# Fitting a minibinder to a Clostridium GIY-YIG nuclease

A protein surface that mixes greasy side chains with polar ones poses an awkward problem: a partner has to cover the hydrocarbon without stranding charges and hydrogen-bonding groups away from water. The target here, a GIY-YIG nuclease family protein from Clostridium, offered such a site, built mostly from helices.

Target sequence: MSYIYCIKDKSTDKVLYVGQSKNADRRKQEHFRDIKNKKHKIKQLNKYSVEELDFKVLLELKTDNSLVKAIAELMCIDLLHPLNKCLIQGFRAGTVTFARTGNKEFCTDVINLIKKHFT

Starting minibinder, 94 residues: MSEKEKLIKEAEEMLKELEEKSKGASKKEIKKLSKDALKEVAKKAKKVFKDPDFVHAFVLLMAMKVGRNAKKNGVNPMEAASDPATNYFNKNLQ

The two are predicted to dock like this:
């Protein structure tokens, strides 16, 4: 079971971060610790106090297919526009990585659909 | 035309129809149209793809587009697209 989660600004309801983890509770604590200590990789998050932030699970994913999980995470990033949206650019550069993880015909078909519909 | 190409063409036509019907529609109507479109896309994809992971991936790609349409019309894209698409596959992948 994998979870797609977000960190939100409580006052604006704006989504600031989208991530994926098999252990959402652990990732929440790690994120909030890093933000509290001003050490988060997404520097704009360090400007918040933890009390201003909310952590929510967006999706529960029962599939074990890594490409399907990656598409679900990218869907949430595409629709919610968080501060860590650089993953969309990394997805374009990393489409070859997804081709290595499963059936090559399946991955090629999915990648072609993504390319056709991402303009 | 292959079955996959026909599926893609039908899905694109369904998306265009959703976009047209969303013009002037209430938020409640757009949410229902979005969920119905995703259900229909899933039914069609099951006839073409034998692997449930292909069906899942195809519906999530369509959910990005359905969700963008919902967001453009002031409708929550998670409620209209992401949640229905994910709930469908969590049920059918068990």
């Amino acid at each position: 079971m994998s979870y797609i989660y977000c960190i939100k600004d409580k006052s604006t309801d704006k989504v600031l971060y989208v991530g994926q983890s098999k252990n959402a509770d652990r990732r929440k604590q790690e994120h909030f610790r890093d933000i509290k200590n001003k050490k988060h990789k997404i520097k704009q998050l360090n400007k918040y106090s933890v009390e201003e932030l909310d952590f929510k699970v967006l999706l529960e994913l029962k599939t074990d297919n890594s490409l399907v999980k990656a598409i679900a995470e990218l869907m949430c990033i595409d629709l919610l526009h968080p501060l860590n949206k650089c993953l969309i650019q990394g997805f374009r550069a990393g489409t070859v990585t997804f081709a290595r993880t499963g059936n090559k015909e399946f991955c090629t078909d999915v990648i072609n659909l993504i390319k056709k519909h991402f303009t | 035309m292959s079955e996959k190409e026909k599926l893609i063409k039908e899905a694109e036509e369904m998306l265009k129809e959703l976009e047209e019907k969303s013009k002037g529609a209430s938020k409640k109507e757009i949410k229902k149209l979005s969920k119905d479109a995703l259900k229909e896309v899933a039914k069609k994809a099951k006839k073409v793809f034998k692997d449930p992971d292909f069906v899942h991936a195809f519906v999530l790609l369509m959910a990005m587009k359905v969700g963008r349409n919902a967001k453009k019309n002031g409708v929550n894209p998670m409620e209209a697209a992401s949640d229905p698409a994910t709930n469908y596959f969590n049920k059918n992948l068990q």

The binder's third helix laid Leu60, Leu61 and Met64 across a target patch that included Ile71, Met75 and Ile114, while its fourth helix reached the target strand around Leu59. In each trial, a script made substitutions in the working design, the best one so far, and the variant was compared with it. All structures and binding effects here were computed, and would need confirming by experiment.

## Trial 1: A57Q and K71R

The prediction for A57Q with K71R was strongly affinity-reducing. Binder Ala57 had grazed target Val68, Ile71 and Val110, while binder Lys71 had hydrogen-bonded to the backbone of target Leu79. The variant could not be placed reliably. Glutamine may have been too large and polar for alanine's niche, although neither substitution was tested alone.

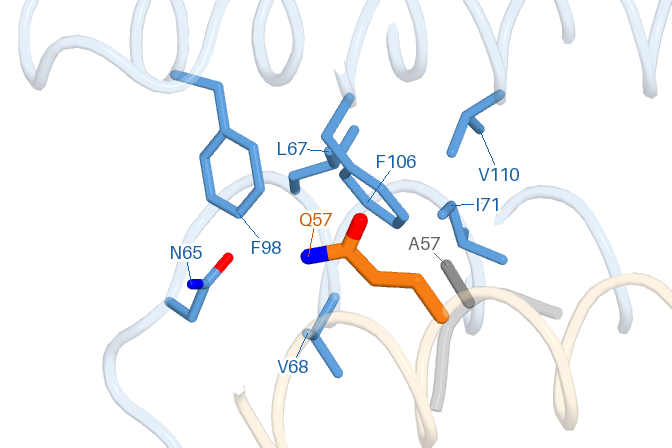
A57Q, with the old side chain in gray, the new one in orange, and target residues including Val68, Ile71 and Val110 in blue. Each close-up shows one of several predicted models, with close polar atoms joined by dashes; some don't hold up in repeat predictions, and the text doesn't count them.

## Trial 2: K4I, R68M and Q94P

The K4I, R68M and Q94P variant was predicted to bind far worse. Binder Lys4 and Arg68 had formed salt bridges with target Asp109 and Asp78, and binder Gln94 had rested against target Lys62. Uncharged replacements could not preserve those bridges, but without a trustworthy model of the complex, the cause remained open.

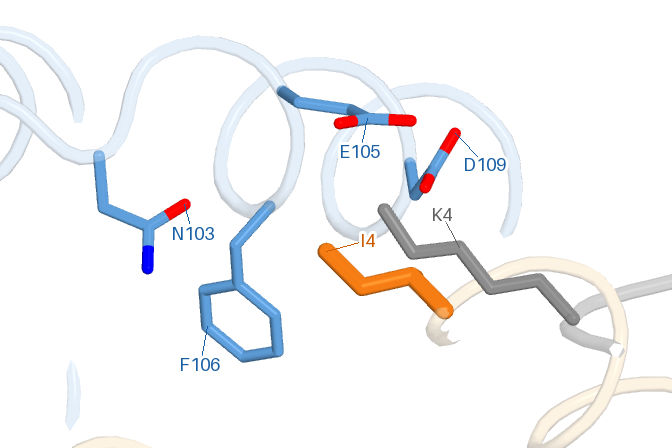
K4I beside target Glu105, Phe106 and Asp109.

## Trial 3: M78W

With M78W, the complex was expected to form about as readily. Like methionine, the binder's tryptophan touched target Leu58, Cys76 and Leu80, but it traded Leu59 for Leu79. The binder shifted, losing hydrogen bonds to the target backbone at Leu79 and Lys62, which perhaps offset any benefit of the larger ring. Methionine stayed.

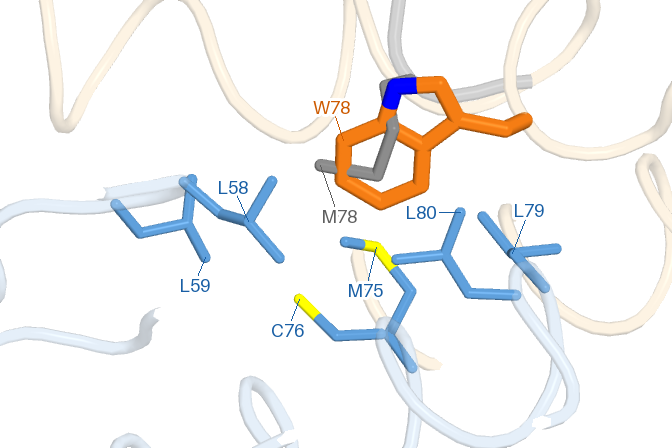
M78W among target Leu58, Leu59, Cys76, Leu79 and Leu80.

## Trial 4: I8F and S82L

Once I8F and S82L were introduced, predicted binding weakened. Binder Leu82 kept serine's contact with target Met75 and added Cys76 and Leu79, but binder Phe8 lost isoleucine's hold on target Leu113. Either that loss or crowding at position 82 could have outweighed the added packing. The starting sequence remained the working design.

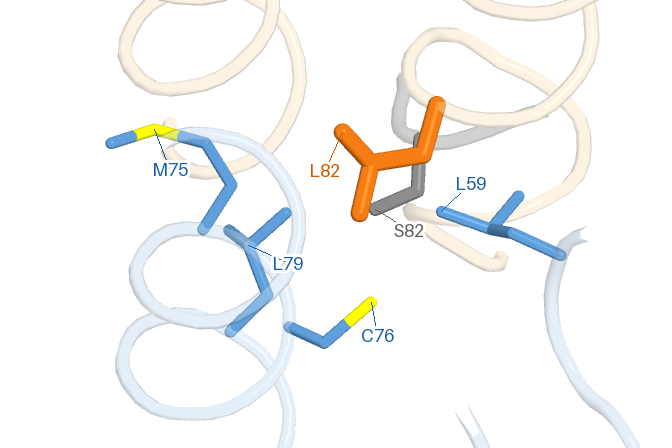
S82L facing target Met75, Cys76 and Leu79.

## Trial 5: K35E and F54L

Together, K35E and F54L were computed to be affinity-enhancing. At binder position 54, phenylalanine had touched target Phe106 and Val110, whereas leucine touched Asn103 and Phe106. Binder Phe49 also reached target Phe106, suggesting that the smaller leucine left room for its neighbor. Binder position 35 made no lasting target contact in either form, though its charge reversal might have contributed. Both substitutions entered the working design.

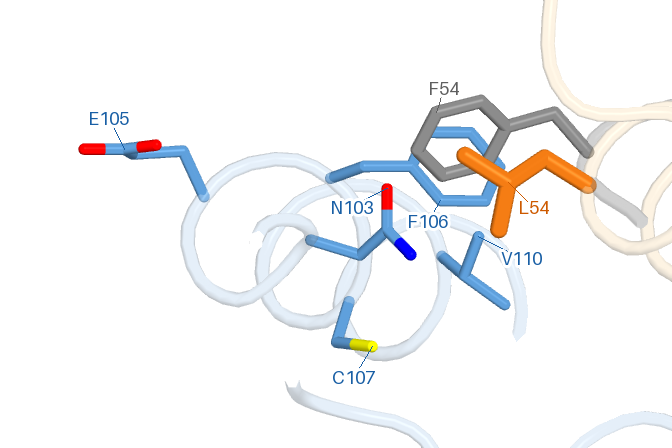
F54L near target Asn103, Phe106 and Val110.

## Trial 6: L61F and A63K

The L61F and A63K variant bound far worse in the prediction. Binder Leu61 had spanned target Ile71 and Ile114, but phenylalanine kept only Ile114. Binder Lys63 pressed against target Met75, which alanine had only brushed. The binder moved, and its Leu60 and Met64 also lost target Ile71. Extra bulk, or a charge beside this greasy patch, plausibly disturbed the fit.

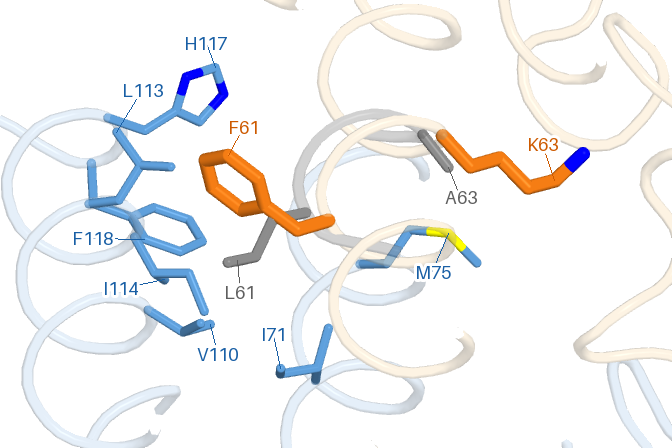
L61F and A63K with target Ile71, Met75 and Ile114.

## Trial 7: E12Y and S82Y

Given E12Y and S82Y, the complex was expected to form much less readily. Binder Glu12 had paired with target Lys116, and binder Ser82 had sat against target Met75. No dependable arrangement emerged for the variant. The missing charge and an oversized ring at position 82 were both possible causes.

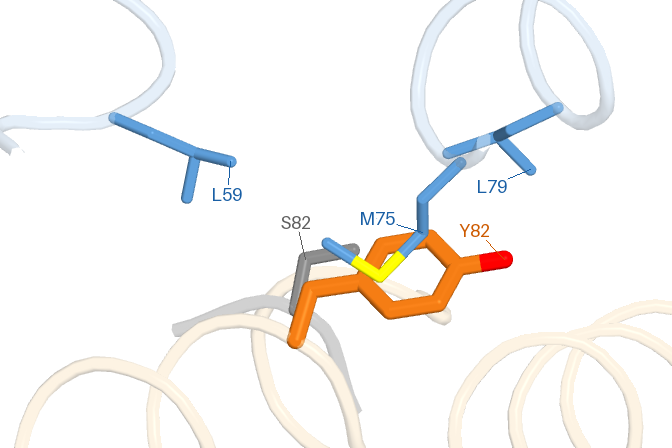
S82Y beside target Leu59, Met75 and Leu79.

## Trial 8: R68T

Once R68T was introduced, modelled binding was neither clearly tighter nor weaker. Binder Arg68 had formed a salt bridge with target Asp78 and leaned on Phe118, whereas threonine only skimmed target Asp78 and Leu79. The bridge therefore appeared dispensable, but the working design kept arginine.

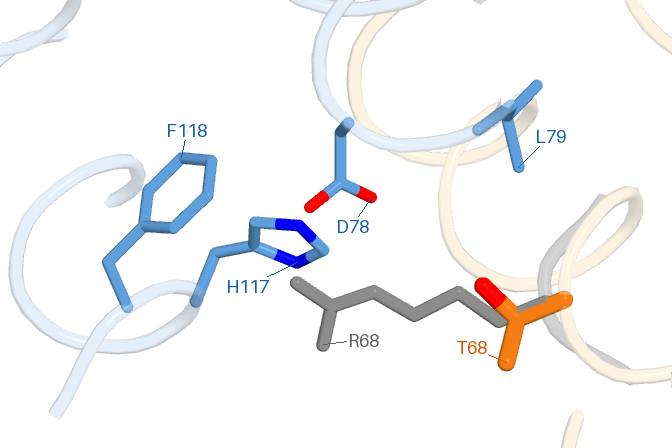
R68T near target Asp78, Leu79 and Phe118.

## Trial 9: D53E and S82W

The computed effect of D53E with S82W was sharply affinity-reducing. Binder Asp53 had hydrogen-bonded to target Thr63 and Asn65, and binder Ser82 had touched target Met75. The variant's placement was too uncertain to interpret. Glutamate's extra carbon might have misaligned the hydrogen bonds, or tryptophan might have demanded too much room.

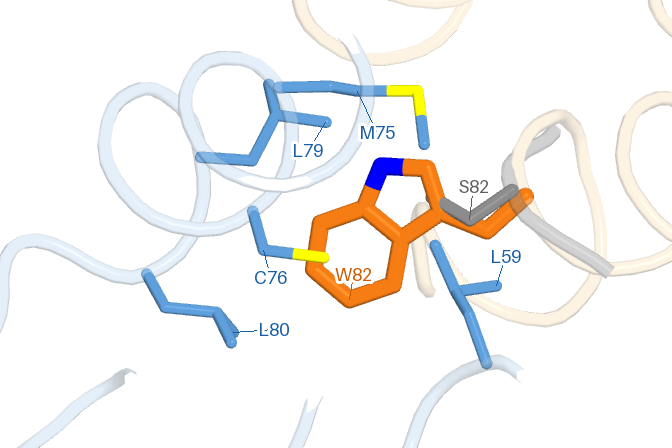
S82W with target Leu59, Met75, Cys76 and Leu79.

## Trial 10: F49M, K71N and Q94E

The F49M, K71N and Q94E variant was predicted to bind about equally well. Binder Met49 preserved the contact with target Phe106, and binder Asn71 preserved the hydrogen bond to the backbone of target Leu79. Binder Glu94 lost only a glancing contact with target Lys62. The replacements apparently did much the same jobs, and none was kept.

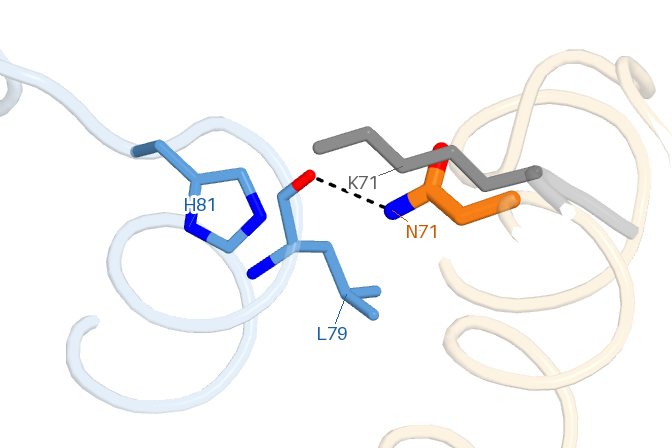
K71N beside target Leu79 and His81.

## Trial 11: R68L

With R68L, the complex was expected to form far less readily. The binder's leucine lay against target Leu79, giving up arginine's contacts with Asp78 and Phe118. Threonine had surrendered the salt bridge without evident cost, so that loss alone could not explain the result. Perhaps the acidic surroundings tolerated a small polar group better than a larger hydrocarbon.

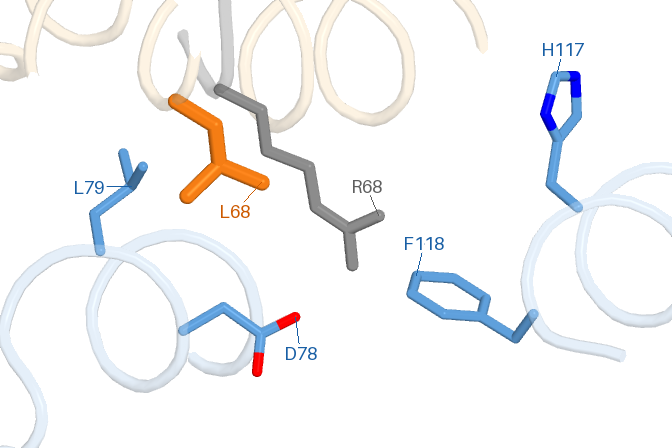
R68L near target Asp78, Leu79 and Phe118.

## Trial 12: D51E and L54Q

After D51E and L54Q, predicted binding was about as tight as before. Binder Gln54 retained leucine's contact with target Phe106 and turned the one with Asn103 into a hydrogen bond. Binder Glu51, like aspartate, grazed target Asn103, and it also brushed Phe98. The new bond may only have repaid the cost of taking an amide out of water. Neither substitution was retained.

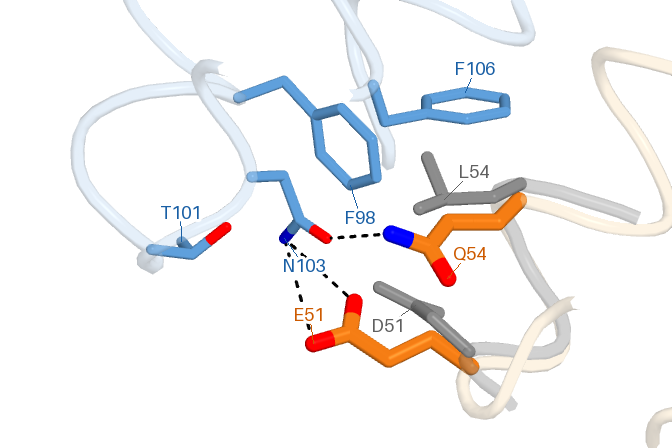
L54Q and D51E with target Phe98, Asn103 and Phe106.

## Trial 13: L60N

L60N was predicted to be affinity-reducing. Binder Leu60 had covered target Ile71, Ala72 and Met75, but asparagine reached only Ile71. Binder Asp53 also lost its hydrogen bond to target Asn65. This single substitution suggested that a polar amide was a poor match for the hydrophobic center of the site.

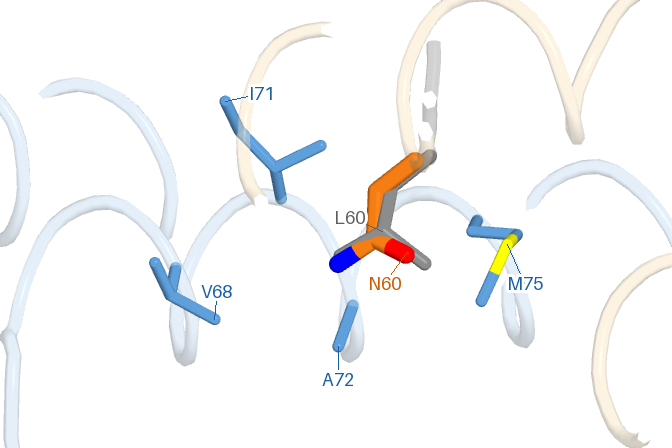
L60N facing target Ile71, Ala72 and Met75.

## Trial 14: I8T and A57N

The I8T and A57N variant was computed to bind far worse. Binder Ile8 had lightly touched target Leu113, and binder Ala57 had grazed target Leu67, Val68 and Ile71. As in the trial containing A57Q, no reliable complex emerged. Both results hinted that position 57 needed to stay small or nonpolar, though neither isolated it.

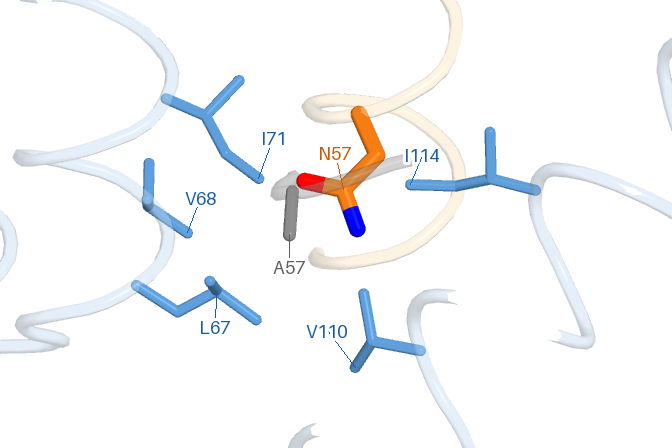
A57N among target Leu67, Val68 and Ile71.

## Trial 15: D83I

With D83I, the complex was expected to form more readily. Both side chains made only marginal contact with target Leu58 and Leu59. Elsewhere, binder His56 gained target Thr63, while binder Phe49 and Met64 lost target Phe106 and Ile71, respectively. The contacts did not explain the gain, although removing a charge near two leucines may have helped. Ile83 joined the working design.

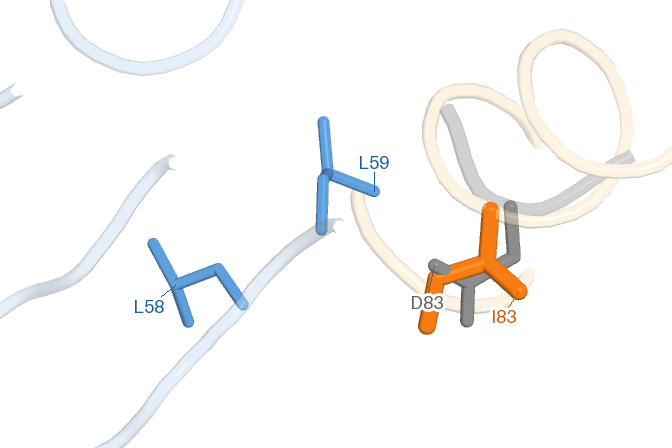
D83I beside target Leu58 and Leu59.

## Trial 16: L15I, F49Y and L54K

Once L15I, F49Y and L54K were introduced, predicted binding tightened. Binder Leu54 had by then contacted only target Phe106, whereas lysine also reached Phe98 and hydrogen-bonded to Asn103. Its long carbon chain and polar tip seemed suited to that mixed surface. Binder Tyr49 settled against target Phe106, where phenylalanine had merely skimmed Asp109. Binder position 15 had no persistent target contact before or after. All three substitutions were kept, with their separate contributions unresolved.

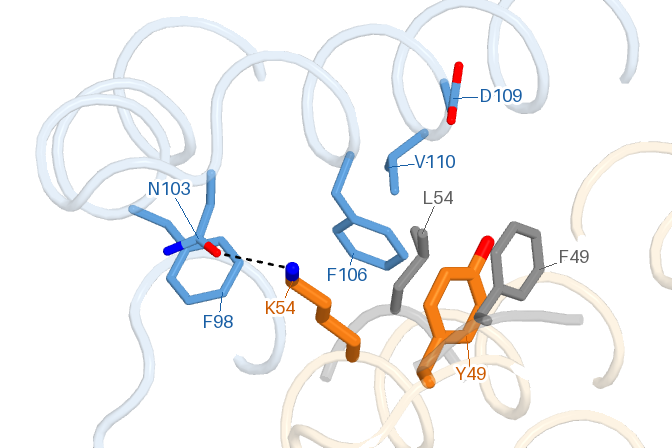
L54K and F49Y with target Phe98, Asn103 and Phe106.

## The design with L15I, K35E, F49Y, F54K and D83I

This last working design was the best overall, with a confidently modelled interface and far better predicted binding than the start.

Final sequence: MSEKEKLIKEAEEMIKELEEKSKGASKKEIKKLSEDALKEVAKKAKKVYKDPDKVHAFVLLMAMKVGRNAKKNGVNPMEAASIPATNYFNKNLQ

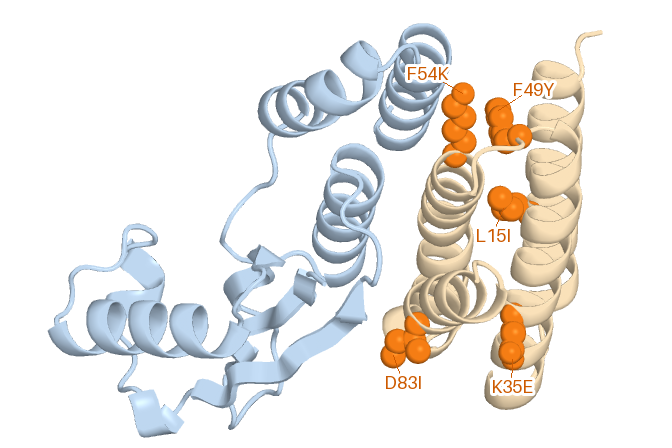
The final complex, with the target in pale blue, the binder in pale orange and side chains that differ from the start as orange spheres.

## What this target wanted from a binder

The predictions favored an aliphatic center, with binder Leu60, Leu61 and Met64 covering the target patch around Ile71, Met75 and Ile114. Binder position 78 accepted either methionine or tryptophan against target Cys76 and Leu80. Around target Phe106, the best combination paired binder Tyr49 with Lys54, which offered both packing and a hydrogen bond. Near target Leu58 and Leu59, isoleucine was favored over aspartate at binder position 83.

At the rim, the best design kept binder Asp53 hydrogen-bonded to target Thr63 and Asn65, with binder Lys4, Glu12 and Arg68 meeting opposite charges. Position 68 also tolerated threonine.

The clearest things to avoid in the binder were leucine at 68 and asparagine at 60. More tentatively, because the substitutions came in combinations, the predictions disfavored larger polar residues at 57, bulky ones at 82, and phenylalanine at 61 together with lysine at 63.